# Designing a minibinder for ribosomal protein uL23

How can a small helical protein grip a surface where positively charged side chains lie beside hydrophobic ones? Covering hydrophobic groups is favourable, but taking water away from a charge is costly unless a partner replaces it. Our target, large ribosomal subunit protein uL23 from Bacteria candidate phyla, poses this problem.

Target sequence: MAKTLIHRPVISEKSISQGTVNKYTFVVDKSASKPLIADAIAKLFKVTVEDVRIINQRGKLKRFRRVLAKRSDRKKAVVTLKSGDRIALFEENK

Starting binder: SKEDDKKKLKALEELDKRLDKLFEKYLKVVKSPKDINGGLMRKFIVLWNAIDNYEDLDEEGLEKVISEGKKKIKEMDKELEKIAKNQ

This is the structural model for those sequences.
């Protein structure tokens, strides 16, 4: 089975602000490398990727009432696009 | 109870996985940035944020996120089916 490299976007006030400087953040598969992520994003959104920065986010233990639960570790990639290229997923819909 | 809380957290994890799979389906349907449905994308954003911030909820709030999330995911799945058929 083919493994999906790009799992979901990270959409927050910070990630939306990064879109104004052509930076976009995704949760990616743990096996994904910078070149593979760049290729996947370029093909998926038809954009030119100039840079990929990897963030390995360790899951934290959180308590909900009487239960202690650990959030999953996540690998994130901050992708920088060529000037003029955009990924519309991060735009507000008015 | 502790058992009730564990069941709710497991249900939330299942909701999160279902939502991520639905987004992967969404990406397969979208052929260009211009085909992105802003209303559907907003639904993903609202649900992801609600799930990500579950520790700020009381028990009733968590139950609402789970029940309303399941309903919204079904509606979003139907919306995706329509988009896929419309090419």
């Amino acid at each position: 089975m083919a493994k999906t490299l790009i799992h979901r976007p990270v959409i927050s006030e910070k990630s939306i602000s990064q879109g104004t400087v052509n930076k976009y953040t995704f949760v990616v598969d743990k096996s994904a490398s910078k070149p593979l992520i760049a290729d996947a994003i370029a093909k998926l959104f038809k954009v030119t990727v100039e840079d990929v920065r990897i963030i390995n986010q360790r899951g934290k233990l959180k308590r909900f009432r009487r239960v202690l639960a650990k959030r999953s570790d996540r690998k994130k990639a901050v992708v920088t696009l060529k000037s003029g290229d955009r990924i519309a997923l991060f735009e507000e819909n008015k | 109870s502790k058992e009730d809380d564990k069941k709710k957290l497991k249900a939330l994890e299942e909701l999160d996985k279902r939502l991520d799979k639905l987004f992967e389906k969404y990406l397969k349907v979208v052929k260009s940035p211009k085909d992105i449905n802003g209303g559907l994308m907003r639904k993903f954003i609202v649900l992801w944020n609600a799930i990500d911030n579950y520790e700020d909820l009381d028990e009733e709030g968590l139950e609402k996120v789970i029940s309303e999330g399941k309903k919204k995911i079904k509606e979003m799945d139907k919306e995706l089916e329509k988009i896929a058929k419309n090419q």

Every structure here is computed, and every outcome comes from scoring a predicted interface rather than from measurement. Each binder mutant is made from and compared with the template, the best design so far, and its substitutions carry forward only if it ranks better.

## p.Ile36Val, p.Trp48Phe and p.Leu62Thr

What happens if three side chains shrink, in a loop, helix 2 and helix 3?

Result: The mutant ranks better and becomes the template. Phe48 preserves tryptophan's packing against target Arg8 and Pro9, while Val36 lets go of target Ala88 and Leu89. Thr62 exchanges packing against target Phe64 for a hydrogen bond to Arg65. Its hydroxyl may suit that polar neighbour, but no substitution earns sole credit.

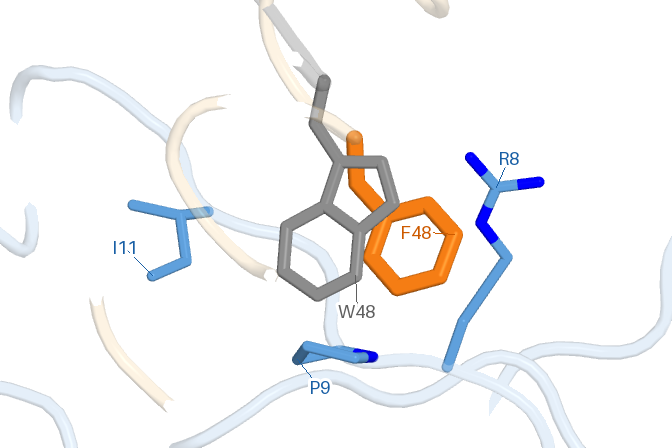
The p.Trp48Phe site appears with target Arg8, Pro9 and Ile11 (old side chain gray, new orange, target blue). In every panel, a dashed line is a polar contact in that particular model; the description keeps to bonds found in a majority of the models.

## p.Lys6Arg and p.Lys28Ser

Do these two lysines in helix 1 matter?

Result: The ranking is essentially unchanged. Arg6, also long and positive, rests against target Val67 as lysine did. Ser28 gives up only a glancing contact with target Thr4.

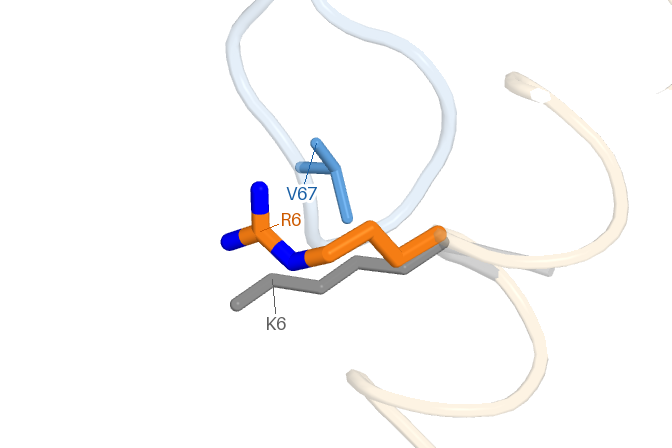
Here p.Lys6Arg is shown beside target Val67.

## p.Arg42Leu and p.Ile45Ala

What if helix 2 loses a charge and some bulk?

Result: This pair outperforms the template in silico and is kept. Arg42 only grazed the target, whereas Leu42 settles against its Phe90, a plausible hydrophobic match. Ala45 retains target Pro9 and Ile11 but no longer reaches Leu89.

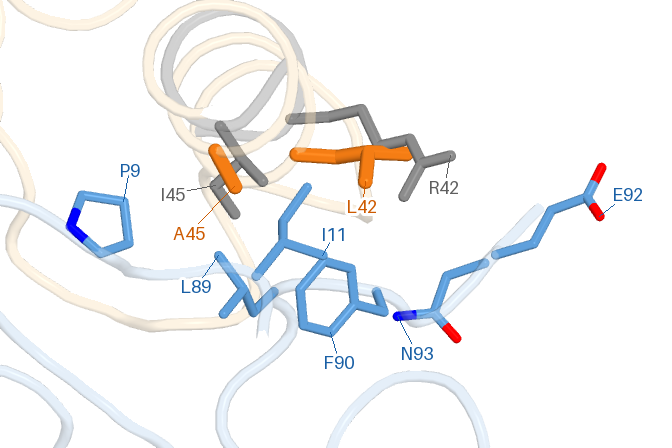
Both p.Ile45Ala and p.Arg42Leu appear with target Pro9, Ile11, Leu89 and Phe90.

## p.Phe23Trp and p.Tyr54Lys

How do a larger ring in helix 1 and a lysine in helix 2 fare?

Result: The modelled interaction gets weaker. Trp23 hydrogen-bonds to the backbone of target Ile6 and His7 but loses phenylalanine's packing against Arg8. Lys54 keeps target Phe64 and loses Arg71, perhaps through charge repulsion.

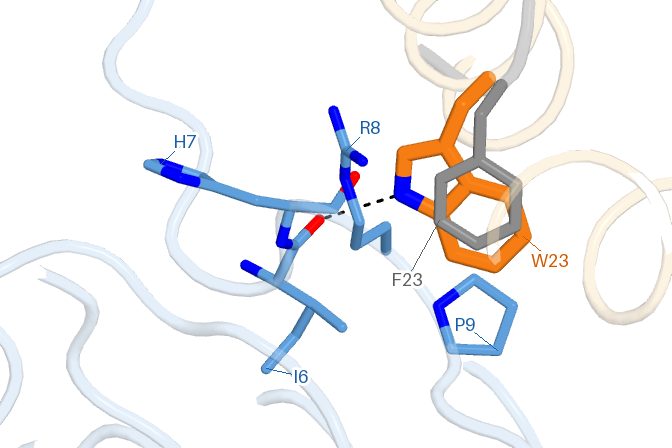
Target Ile6, His7, Arg8 and Pro9 accompany p.Phe23Trp.

## p.Asp5Pro and p.Asp20Ser

What follows from replacing two aspartates in helix 1?

Result: The mutant ranks lower. Pro5 lies against target Phe64 and Val67 but lacks aspartate's hydrogen bond to the Arg66 backbone. Ser20 touches target Arg8 without the former salt bridge. The binder shifts, and either loss could contribute.

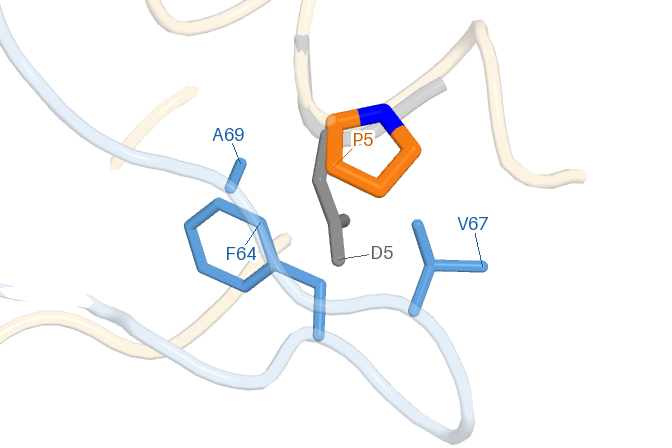
With the old binder laid onto the new pose, p.Asp5Pro appears beside target Phe64, Val67 and Ala69.

## p.Lys6Ile and p.Phe48Asp

What if helix 1 loses a charge and helix 2 gains one?

Result: The pair is predicted to weaken binding. Ile6 still meets target Val67. Asp48 replaces ring packing against target Arg8 and Pro9 with a salt bridge to Arg8. The pose changes, and binder Leu27 leaves target Ile6 and Leu44. Charge pairing may not repay the lost packing.

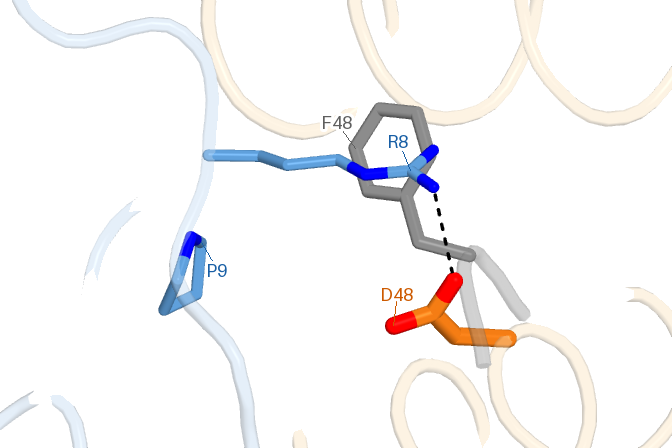
Target Arg8 and Pro9 are drawn with p.Phe48Asp.

## p.Phe44Trp and p.Glu55Ser

How does helix 2 respond when one side chain grows and another shrinks?

Result: The mutant underperforms in silico. Trp44 loses a faint contact with target Pro9. Ser55 hydrogen-bonds to the backbone of target Arg63, replacing glutamate's salt bridge to Arg71. Binder Asp52 picks up that arginine, so the contacts offer no clear explanation.

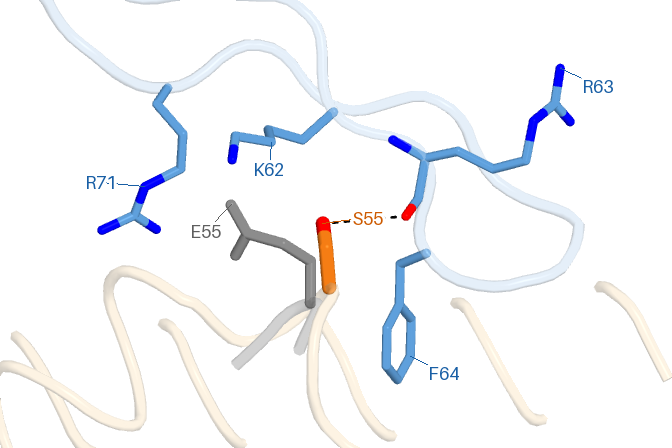
This view shows p.Glu55Ser with target Lys62, Arg63, Phe64 and Arg71.

## p.Ala45Val and p.Asp58Tyr

What does extra bulk do in helix 2 and the following loop?

Result: This mutant ranks worse. Val45 meets target Pro9 and Ile11 just as alanine did. Tyr58 merely brushes target Arg65, losing a backbone hydrogen bond that may have steadied the loop.

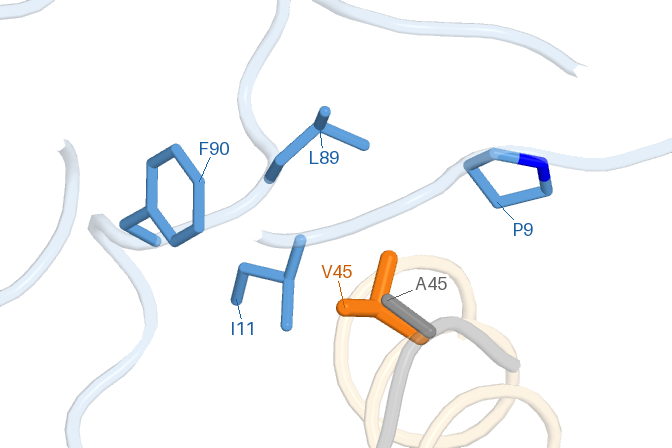
Target Pro9, Ile11, Leu89 and Phe90 appear with p.Ala45Val.

## p.Phe48Leu and p.Tyr54Pro

Can leucine and proline stand in for two rings in helix 2?

Result: The modelled interaction gets much weaker. Leu48 contacts target Ile11 instead of Arg8 and Pro9, and Pro54 keeps target Phe64 but loses Arg71. Lost packing could be responsible, as could proline's tendency to disrupt helices.

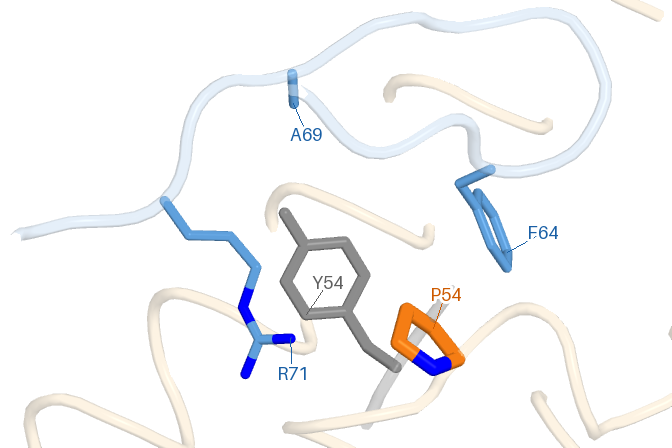
Here p.Tyr54Pro appears with target Phe64, Ala69 and Arg71.

## p.Leu42Arg and p.Val46Leu

What if arginine returns to helix 2, with a leucine one turn away?

Result: The ranking holds about level, and the template stays. Arg42 trades packing against target Phe90 for a salt bridge to Glu92, possibly an even exchange. Leu46, like valine, meets target Ile11.

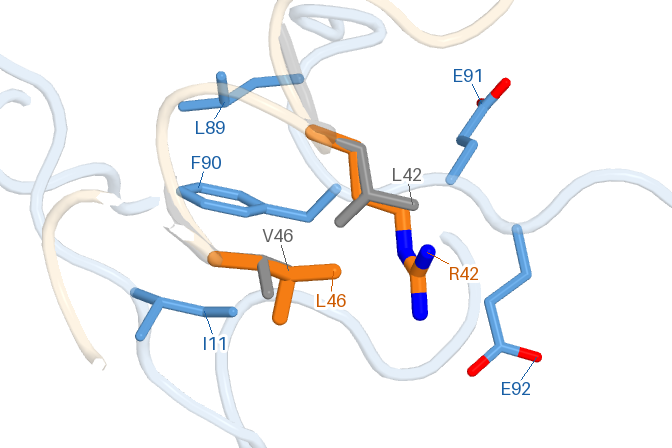
Both p.Leu42Arg and p.Val46Leu are shown with target Ile11, Phe90 and Glu92.

## p.Asn37Gln and p.Gly38His

Does size matter where a loop enters helix 2?

Result: The pair ranks lower. Neither asparagine nor glutamine holds the target steadily, and position 38 grazes target Glu92 instead of Ala88. These contacts explain little; glycine's backbone freedom may matter here.

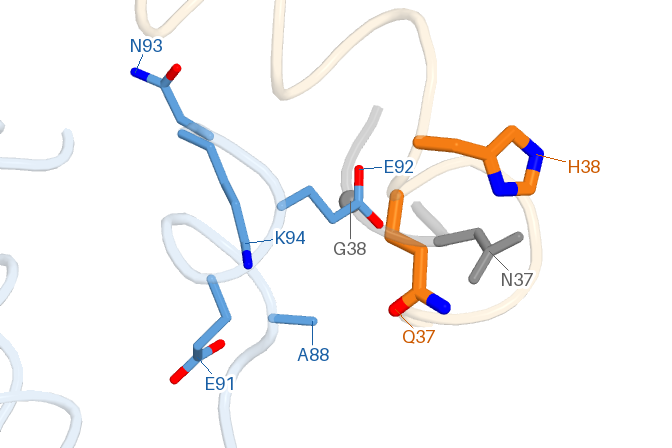
Target Ala88, Glu92 and Asn93 are drawn with p.Gly38His and p.Asn37Gln.

## p.Lys6Tyr and p.Phe23Leu

What if helix 1 gains one ring and loses another?

Result: The mutant ranks far worse. In the template, Lys6 meets target Val67, and Phe23 covers target His7, Arg8 and Pro9. The mutant cannot be placed reliably, so its contacts are unknown. Losing the Phe23 ring is one possible cause.

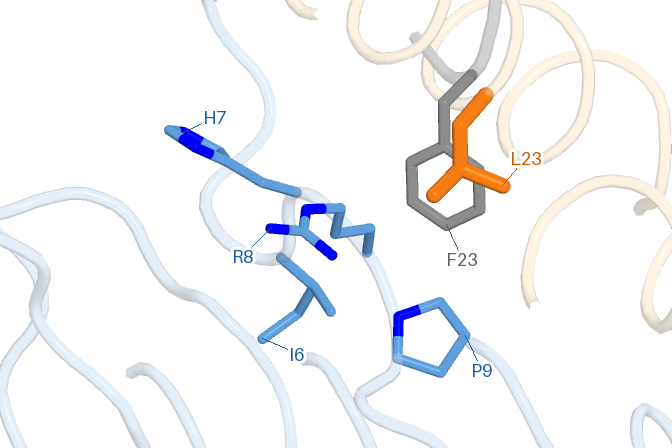
The p.Phe23Leu site appears with target Ile6, His7, Arg8 and Pro9.

## p.Phe23Gln and p.Glu55Asp

How about an amide in helix 1 and a shorter acid in helix 2?

Result: Together they are predicted to weaken binding greatly. Gln23 replaces ring packing with hydrogen bonds to target His7 and Arg8, while Asp55 pairs with target Lys62 instead of Arg71. The binder moves, and its Asp16 and Asp20 lose their salt bridges to target Arg8. Perhaps the ring helped organize this region.

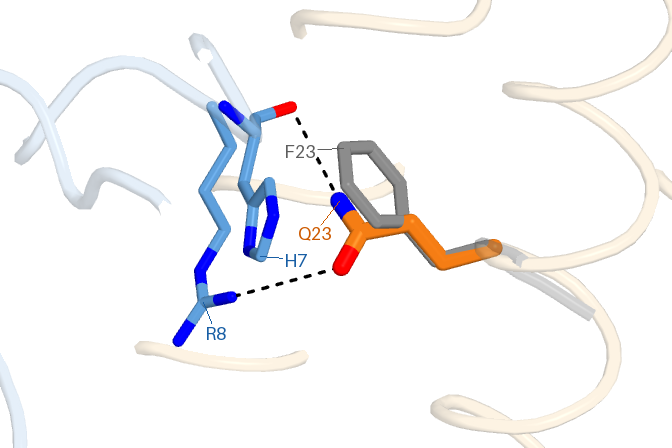
Target His7 and Arg8 accompany p.Phe23Gln, with the old binder laid onto the new pose.

## p.Asp5Lys and p.Val36Leu

What comes of reversing a charge in helix 1 and enlarging a loop residue?

Result: The mutant ranks far lower, and its position on the target is uncertain. Asp5 had contacted target Phe64, Arg65 and Arg66, whereas Val36 only skimmed target Ala88. A lysine near those arginines would plausibly be repelled.

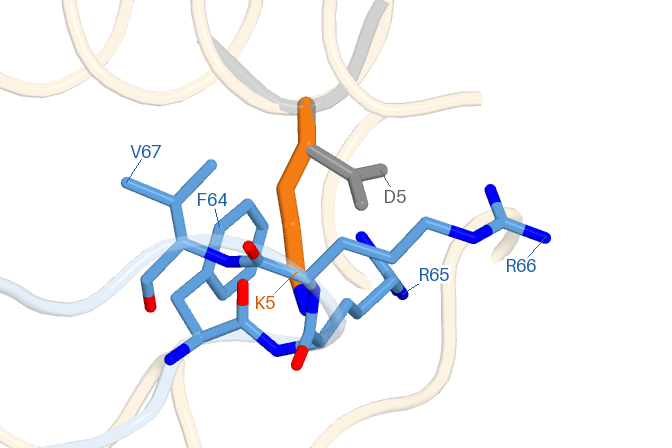
With the mutant laid onto the earlier pose, p.Asp5Lys appears beside target Phe64, Arg65, Arg66 and Val67.

## p.Glu55Asn and p.Leu57Gln

Do two amides suit the end of helix 2 and the next loop?

Result: They underperform in silico. Asn55 lacks glutamate's salt bridge to target Arg71, and Gln57 loses a backbone hydrogen bond to target Arg65. Binder Asp52 also loses its bridge to target Arg8, so the cost may be spread over several polar links.

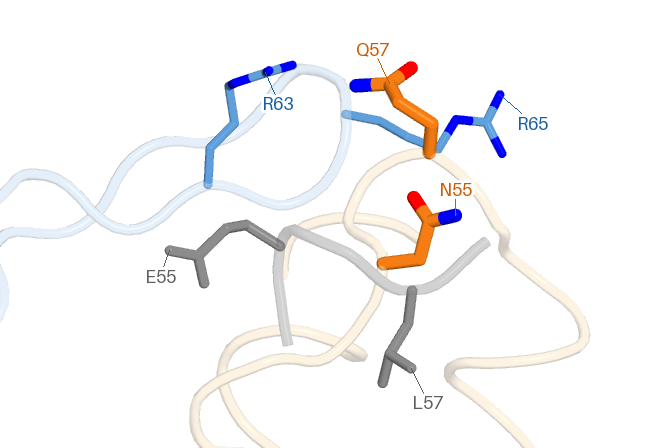
Target Arg63 and Arg65 appear with p.Glu55Asn and p.Leu57Gln, the old binder laid onto the new pose.

## p.Asp20Ser and p.Tyr54Ala

What if small residues replace an acid in helix 1 and a ring in helix 2?

Result: The mutant ranks higher and becomes the template. Ser20 gives up the salt bridge to target Arg8, and Ala54 leaves target Phe64 and Arg71. Gains elsewhere may compensate: binder Leu9 meets target Arg71, binder Asp16 pairs with target Arg74, and binder Glu24 hydrogen-bonds to target His7. Ser20 ranked lower alongside Pro5, which now casts suspicion on that proline.

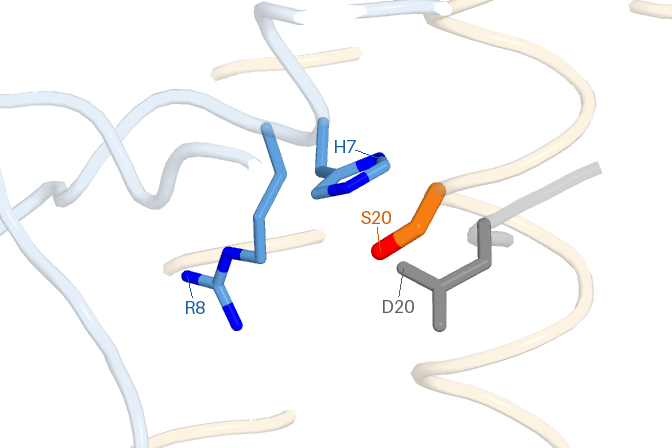
Here p.Asp20Ser is shown with target His7 and Arg8.

## What does this target want from a binder?

The best design carries p.Asp20Ser, p.Ile36Val, p.Arg42Leu, p.Ile45Ala, p.Trp48Phe, p.Tyr54Ala and p.Leu62Thr. It ranks far better than the start, and its interface is confidently predicted.

Final binder: SKEDDKKKLKALEELDKRLSKLFEKYLKVVKSPKDVNGGLMLKFAVLFNAIDNAEDLDEEGTEKVISEGKKKIKEMDKELEKIAKNQ

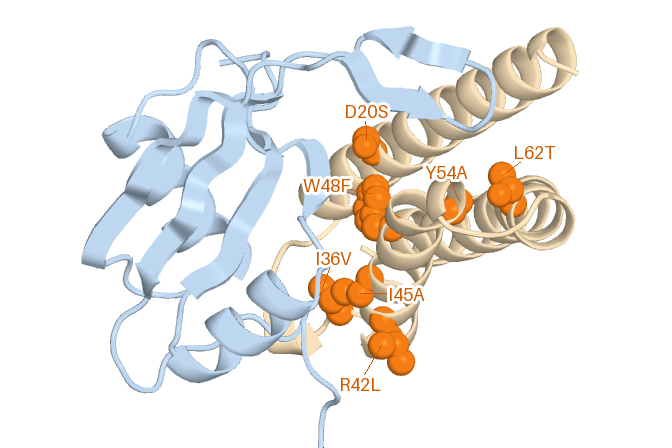
The final complex shows the target in pale blue and the binder in pale orange, with side chains that differ from the start as orange spheres.

Because substitutions came in groups, lessons about single positions are inferences. The predictions favor binder Phe23 and Phe48 against target Arg8 and Pro9, flanked by hydrophobic binder Leu27 and Met41, with a small Ala45 against target Ile11. They also favor acids facing target arginines: Asp5 at Arg66, Asp16 at Arg8 and Arg74, Asp52 at Arg8, and Glu55 at Arg71. Binder Leu57, Asp58 and Thr62 hydrogen-bond with target Arg65.

Binder positions 20 and 54 can be small together, and 42 appears to accept leucine or arginine. The predictions argue against proline or lysine at 5, proline at 54, disturbing the loop at 57 and 58, and replacing Phe23 or Phe48, even for a new polar bond.